Fitting a nanobody to a Se/S carrier protein-like domain

How can one binder satisfy a surface where greasy side chains lie among charged ones? This site on a putative Se/S carrier protein-like domain-containing protein from Bacillota mixes methionine, isoleucine, valine and tyrosines with arginines and carboxylates. Covering the nonpolar groups is favorable, but any charge buried along with them needs a partner to replace the water it loses.

The target sequence is: MGKPMIMVNSITYAMKGRDILFSHGIKSYVERTPRGNEIGGCGYSIYVPERTDEAEKILTDMGIKILGRAERDGIS

The starting nanobody is: QVQLVESGGGLVQAGGSLRLSCVVSGSVFSTAIFGWYRQAPGKQRELVAAITSGGDTDYVDSVKGRFTISKDNAKKTVYLQMNSLKPEDTADYFCNLQFGFYSPLDVWGQGTQVTVSS

This is the structural model for those sequences.
Amino acid sequence: MGKPMIMVNSITYAMKGRDILFSHGIKSYVERTPRGNEIGGCGYSIYVPERTDEAEKILTDMGIKILGRAERDGIS
Amino acid sequence: QVQLVESGGGLVQAGGSLRLSCVVSGSVFSTAIFGWYRQAPGKQRELVAAITSGGDTDYVDSVKGRFTISKDNAKKTVYLQMNSLKPEDTADYFCNLQFGFYSPLDVWGQGTQVTVSS
Repeated sequence: MGKPMIMVNSITYAMKGRDILFSHGIKSYVERTPRGNEIGGCGYSIYVPERTDEAEKILTDMGIKILGRAERDGIS
Repeated sequence: QVQLVESGGGLVQAGGSLRLSCVVSGSVFSTAIFGWYRQAPGKQRELVAAITSGGDTDYVDSVKGRFTISKDNAKKTVYLQMNSLKPEDTADYFCNLQFGFYSPLDVWGQGTQVTVSS
């Protein structure tokens, strides 16, 4: 299940982002970025099991800075 | 199951200090992400401070330099030290616990009231 995660600048932005997505009916969770030594940033991401593209647009529209995406599965 | 119990709220003069405690029951304390939120009457609940499982902290701008979040793994307790309190800090304060993707636990306490008089 290599679902994308939305990387953010800080843990408070990750928690704010989760709260924003909840208000829009989108399930999400604050989690450690899985591949920490290969993924720059704060070390935390927002995992969005479904509707990740929609979630990213909502967060951007609401002023949350997004650093990029990460995946939970490893790569070769 | 996991429960959070906040305490330490009360009435304090502006410029004063309070320390809030959030005692966690259950085995998930060391791996969880904790947040303190507050809600003033008629307003939306807002995040104030967060602490990661590894002990990293972050704060919203309105409380930076005045509030400190910390935790004691042995006591399974999260703290919010609030200094230089202002009347606008008056609110119900809630402890929140979130846990990672393979066990997406989202638990809230009942809240503790903080009132800051001018």

All structures here are computed, and each effect on binding comes from a calculated assessment of the interface rather than an experiment. Numbering is sequential along each chain, not by an antibody scheme. Residues belong to the binder unless marked as the target's. Each design is made from, and compared with, the baseline, the best design so far.

Q98 in CDR3 hydrogen-bonds to target R18 and the backbone of target V30, while D106 forms a salt bridge with that same arginine. What does Q98E/D106W do?

Prediction: The pair diminishes binding, and the complex cannot be modelled reliably. Glutamate lacks glutamine's hydrogen-bond donor and tryptophan cannot form a salt bridge, so either could be responsible.

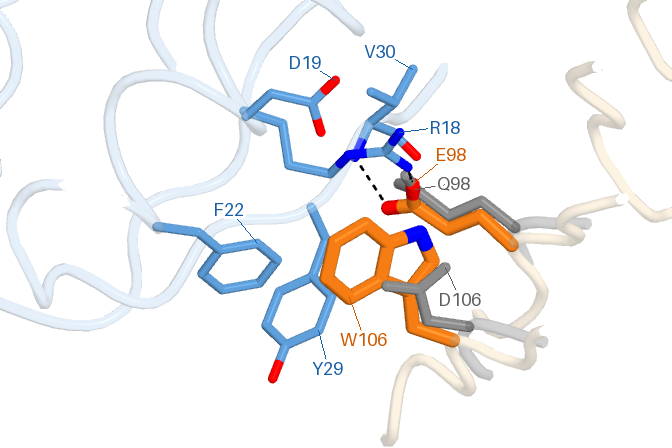
Q98E/D106W near target R18, D19, F22, Y29 and V30, with old side chains gray, new ones orange and target residues blue. Dashes in these pictures mark polar contacts in a single prediction; a bond that most other predictions lack is treated as absent in the text.

D58 in CDR2 lies against target I11 and hydrogen-bonds to target S10 and T12. How does D58E compare?

Prediction: This design is expected to be a weaker binder, with no dependable placement on the target. The charge is unchanged, so the extra methylene probably carries the carboxylate past its partners.

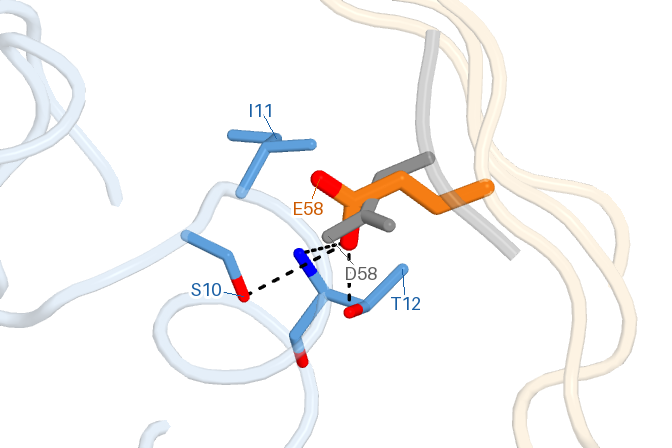
D58E beside target S10, I11 and T12.

S53 in CDR2 hydrogen-bonds to target R32, and Y59 grazes target T12. What follows from S53D/Y59Q?

Prediction: Binding is essentially unchanged. D53 only brushes the arginine, and Q59 remains peripheral. An acid near a base does not guarantee a salt bridge.

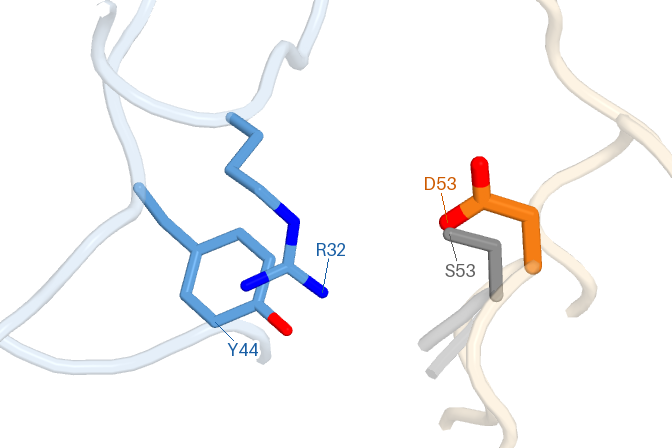
S53D with target R32 and Y44.

The next residue, G54, makes only glancing contact with target R32. What about G54D?

Prediction: The substitution boosts binding and enters the baseline. D54 forms a salt bridge with target R32, and the existing D56 gains one too. Position 54 seems to aim a carboxylate at the arginine better than position 53 does.

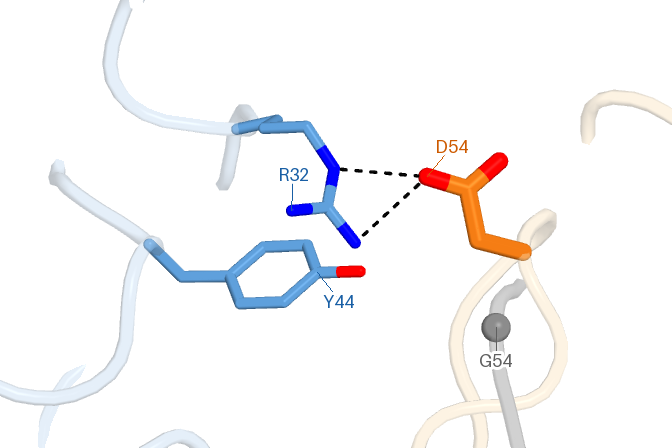
G54D with target R32 and Y44.

G100 in CDR3 skims target Y29 and E31. What is the effect of G100S?

Prediction: A weaker binder is expected. The serine makes only faint contacts, from target V30 to R32 and with target Y44. I33 shifts from target M15 toward target I11 and Y44, T52 loses its hydrogen bond to that tyrosine, and D56 loses its salt bridge. In this setting, the serine apparently unsettles the pose.

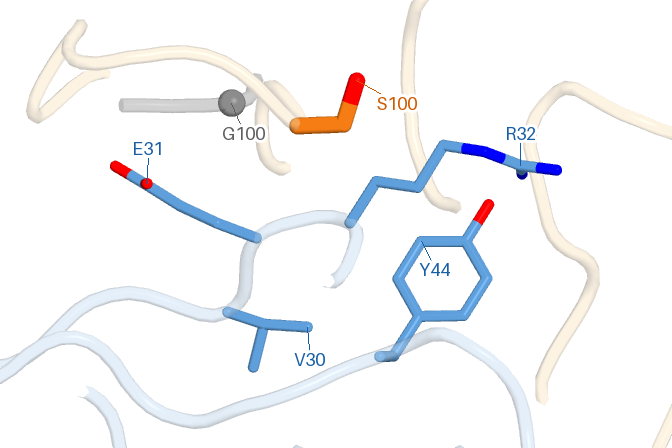
G100S near target V30, E31, R32 and Y44, with the old binder laid onto the new pose.

S103 in CDR3 lightly contacts target Y29. How does S103G fare?

Prediction: It diminishes binding. G103 has no lasting contact, and F101 loses both its backbone hydrogen bond to target E31 and its packing with target Y47. Glycine's flexibility may loosen the loop.

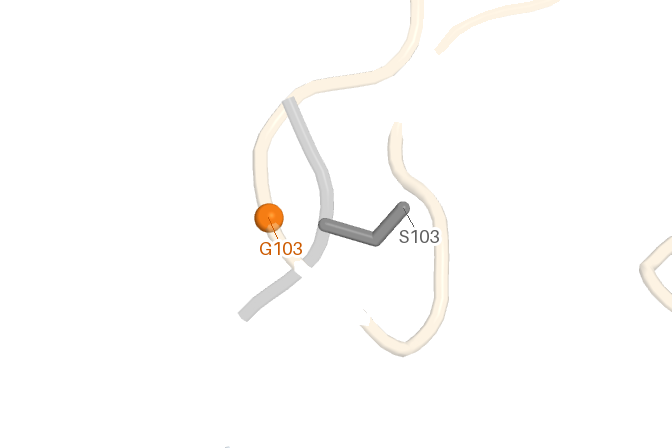
S103G, with the old binder laid onto the new pose and no target residue close enough to draw.

I33 in CDR1 rests against target M15 and V30. T52 in CDR2 contacts target I11 and hydrogen-bonds to target Y44, and G100 still skims target Y29 and E31. What happens with I33V/T52M/G100S?

Prediction: The combination is expected to be a stronger binder and becomes the baseline. M52 spreads across target I11, V30, E31, R32 and Y44, while V33 recedes. S100 hydrogen-bonds to target E31 and, through its backbone, to target R72. Hydrogen bonds from Q98 to target R18 and from F101 to target E31 disappear. Methionine's flexible reach plausibly fills space that threonine leaves open, though no substitution can be credited alone. Since G100S was unfavorable by itself, its effect seems to depend on its companions.

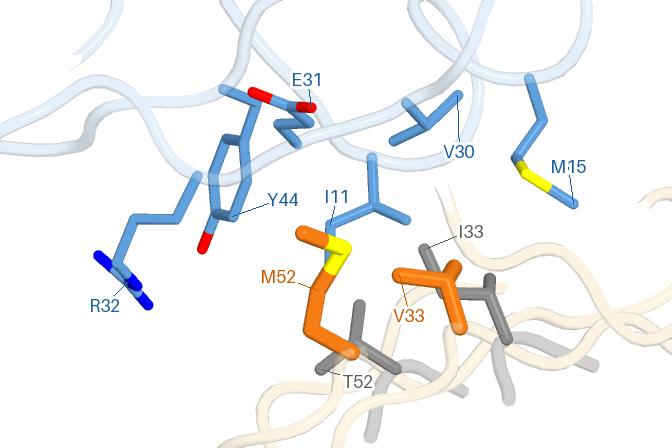
T52M and I33V among target I11, M15, V30, E31, R32 and Y44.

M52 now covers that broad patch, D58 hydrogen-bonds to the backbone of target I11 and T12, and Y102 has no persistent contact. What does M52I/D58S/Y102M do?

Prediction: Binding is greatly diminished, and no trustworthy arrangement emerges. Branched isoleucine lacks methionine's reach and serine lacks aspartate's charge, but their effects cannot be separated from each other or from Y102M.

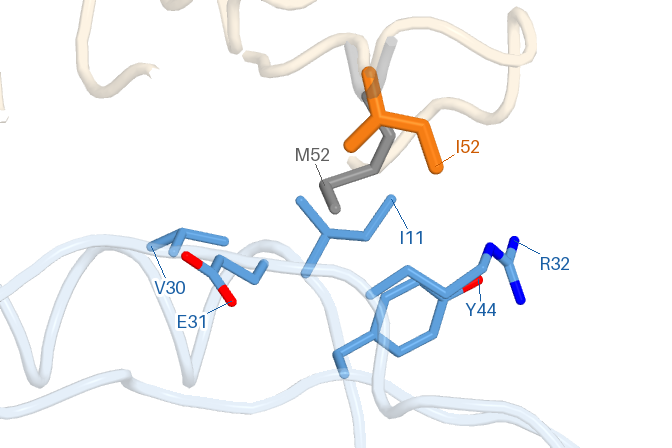
M52I near target I11, V30, E31, R32 and Y44, with the variant laid onto the earlier design's pose.

Neither S53 nor S103 keeps regular contact with the target in this baseline. What comes of S53G/S103P?

Prediction: Together they boost binding, and both are carried forward. Neither new residue engages the target, so contacts do not explain the gain. Proline may stiffen CDR3, consistent with the earlier cost of glycine there, or G53 may ease a turn in CDR2.

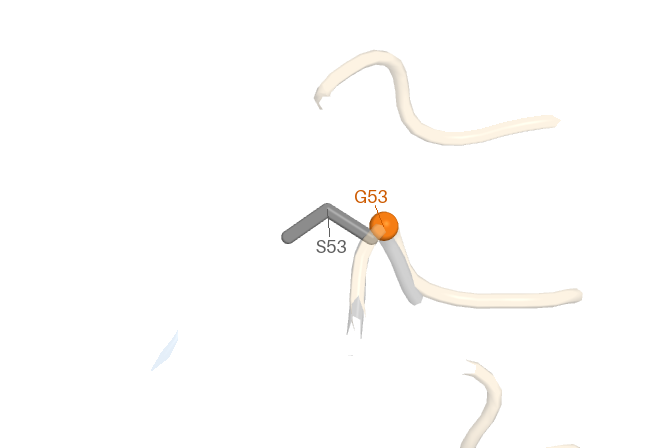
S53G, with no target residue close enough to draw.

F99 in CDR3 sits at the fringe of target Y29. How does F99Y compare?

Prediction: Binding stays about level, and the baseline stands. Y99 makes the same marginal contact, and its hydroxyl appears to find no partner on the target.

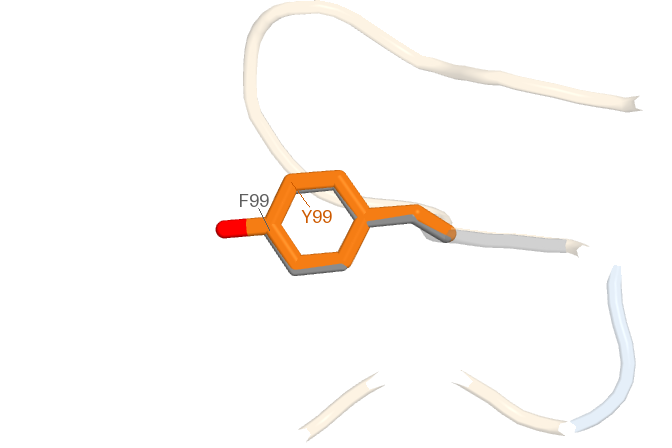
F99Y, with no target residue within drawing range.

F34 in CDR1 is similarly marginal to target M15, as F99 is to target Y29. What about F34M/F99Y?

Prediction: The design is expected to bind much like the baseline and is not kept. Both contacts remain faint, suggesting that neither side chain contributes much directly.

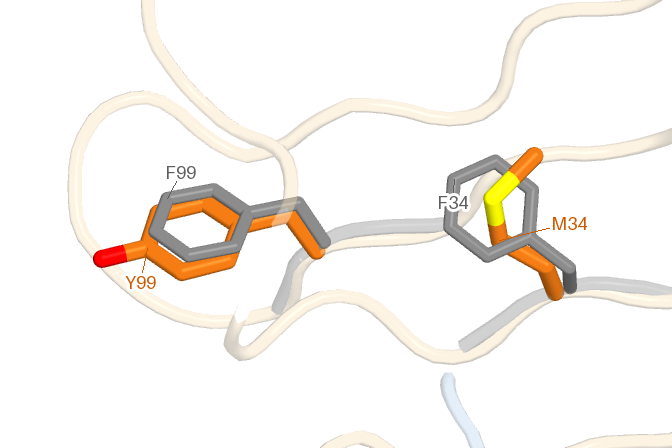
F34M/F99Y, with no target residue near enough to show.

V33 nestles against target V30, and G35 just reaches target M15. What is the effect of V33L/G35L?

Prediction: A much weaker binder is expected, and its position on the target is uncertain. Both substitutions add bulk near the middle of the interface, where there may be too little room.

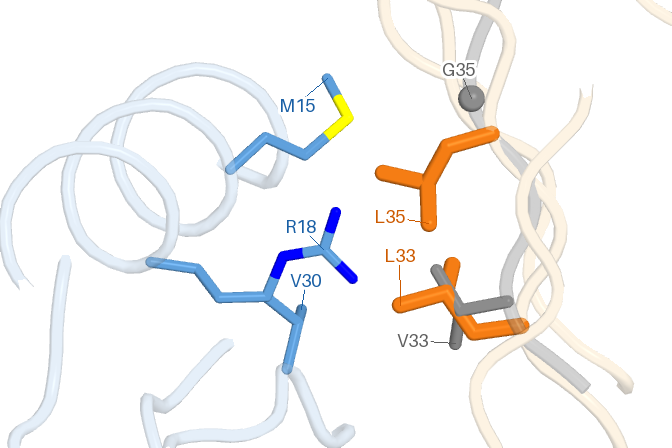
V33L/G35L facing target M15, R18 and V30.

F34 still only grazes target M15. What does F34M do alone?

Prediction: It leaves binding about the same and is not adopted. M34 remains marginal, and added contact between Q98 and target Y29 brings no evident benefit.

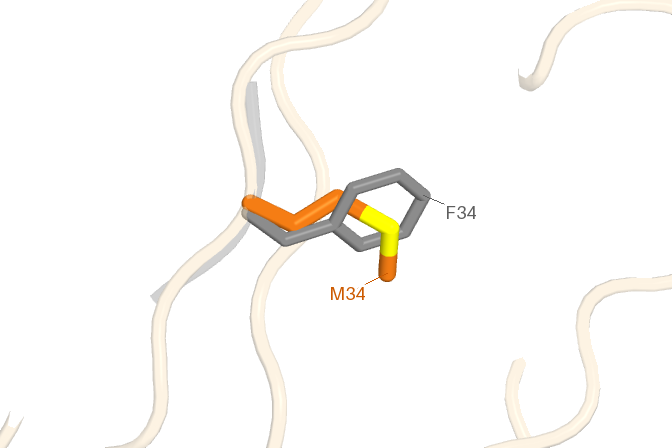
F34M, with no target residue close enough to draw.

M52 spans the patch from target I11 to Y44, S100 hydrogen-bonds to target E31 and R72, and F101 leans on target R72 and S76. What follows from M52T/S100A/F101I?

Prediction: These substitutions sharply diminish binding. T52 regains its hydrogen bond to target Y44 but gives up target V30, E31 and R32. A100 keeps the backbone bond to target R72 but cannot bond to the glutamate, and I101 scarcely reaches the target. The combined losses presumably outweigh a restored hydrogen bond between Q98 and target R18.

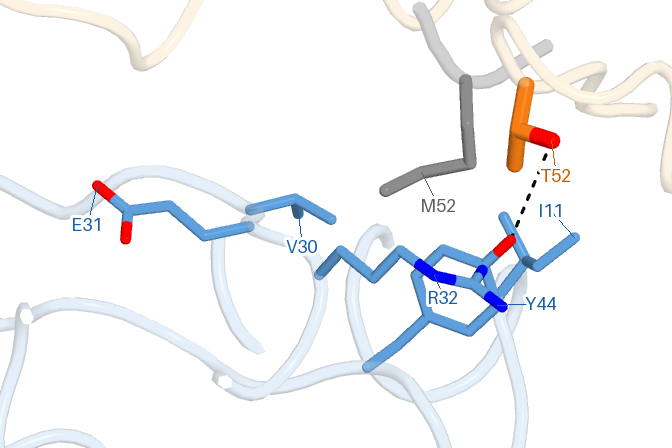
M52T with target I11, V30, E31, R32 and Y44.

F101 lies against target R72 and S76, while Y102 stays clear of the interface. How does F101K/Y102P fare?

Prediction: Binding hardly changes, and the baseline is retained. Neither new residue holds a contact. Either the phenylalanine's packing is worth little, or the proline compensates for its loss.

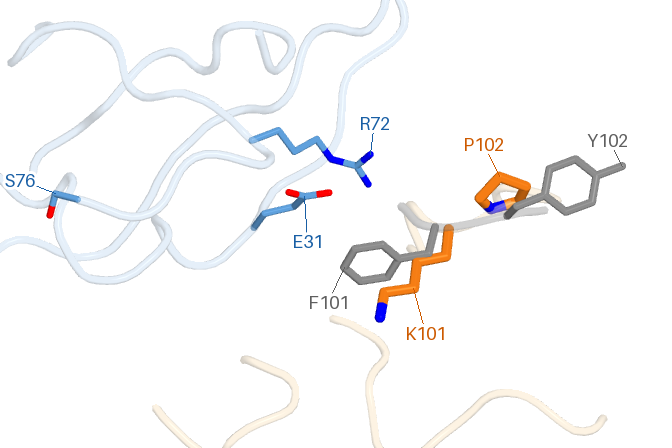
F101K/Y102P near target E31, R72 and S76.

A50 in CDR2 sits against target M15, and F101 against target R72 and S76. What happens with A50D/F101Q?

Prediction: This is expected to be a far weaker binder, with no convincing model of the complex. Because the preceding design tolerates losing F101, suspicion falls on D50, which would press a charge against nonpolar methionine. That substitution is not tested alone, however.

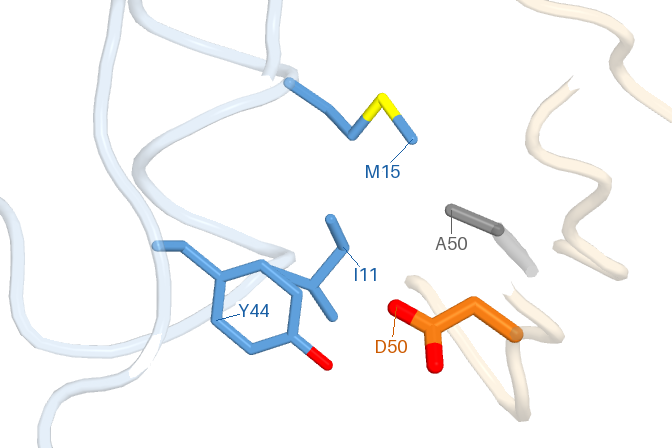
A50D near target I11, M15 and Y44.

V33 contacts target V30, D54 pairs with target R32, and S100 hydrogen-bonds to target E31. What does V33I/D54G/S100A do?

Prediction: Binding is diminished by a wide margin. I33 keeps the contact with target V30, but G54 forfeits the salt bridge and A100 the side-chain hydrogen bond. The earlier gain from G54D alone suggests that the missing salt bridge accounts for part of the decline.

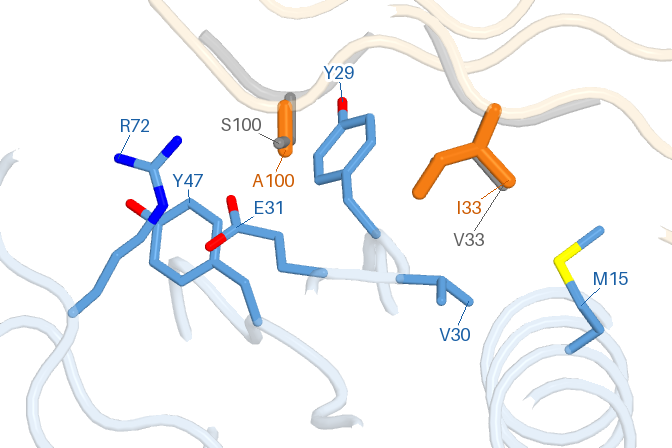
S100A and V33I near target M15, Y29, V30, E31, Y47 and R72.

G35, which has no side chain, lies just within reach of target M15. What is the effect of G35Y?

Prediction: The design is expected to be a weaker binder. Y35 meets target R18, but its neighbors shift. Framework Y37 trades target M15 for target F22, L47 trades target T12 for target D19, and M52 leaves target E31. The ring probably wedges the surfaces out of register.

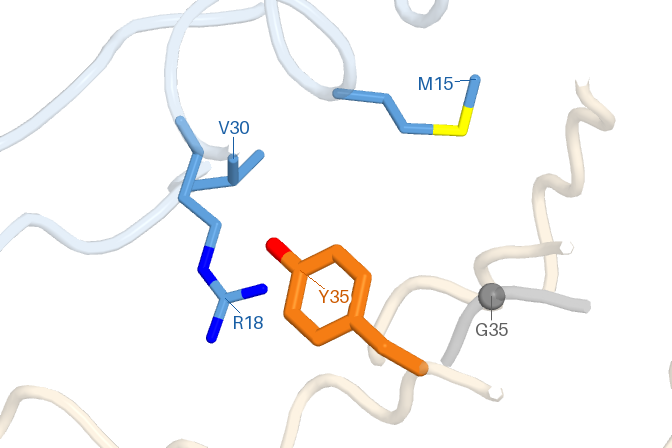
G35Y facing target M15, R18 and V30.

The best design overall carries I33V/T52M/S53G/G54D/G100S/S103P. It is predicted to be a much stronger binder than the starting nanobody, although its modelled interface is only moderately confident.

Its sequence is: QVQLVESGGGLVQAGGSLRLSCVVSGSVFSTAVFGWYRQAPGKQRELVAAIMGDGDTDYVDSVKGRFTISKDNAKKTVYLQMNSLKPEDTADYFCNLQFSFYPPLDVWGQGTQVTVSS

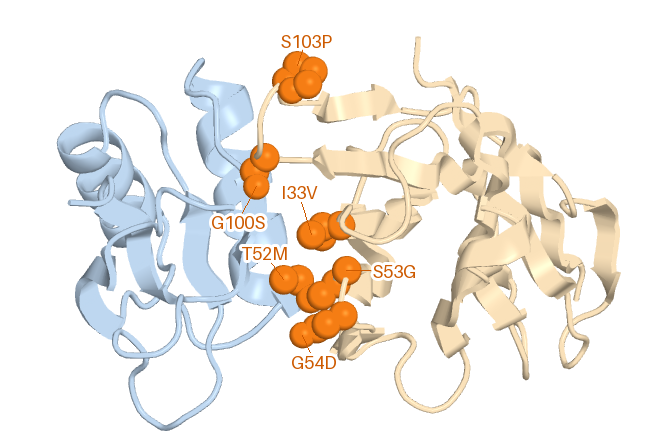
The final complex, with the target pale blue, the binder pale orange and side chains that differ from the start as orange spheres.

The predictions favor matching each polar group on this target with a partner of the right reach. Aspartates at 54 and 56 pair with target R32, and D58 suits the backbone at target I11 and T12 better than glutamate does. Y37, N96 and D106 bond to target R18, while Q98 bonds to the backbone of target V30. S100 supplies a hydroxyl for target E31, but is favored only in the company of V33 and M52.

For the nonpolar surface, the models favor a long, flexible methionine at 52, with small residues at 33, 35 and 50 that let Y37 and L47 settle against target M15. Proline at 103 with glycine at 53 may help through loop shape, while positions 34, 99, 101 and 102 tolerate some change. The predictions argue against bulk at 35 and glycine at 103 and, less directly, against a charge at 50, a shorter branched residue at 52 and removal of the partners of target R18 and R32.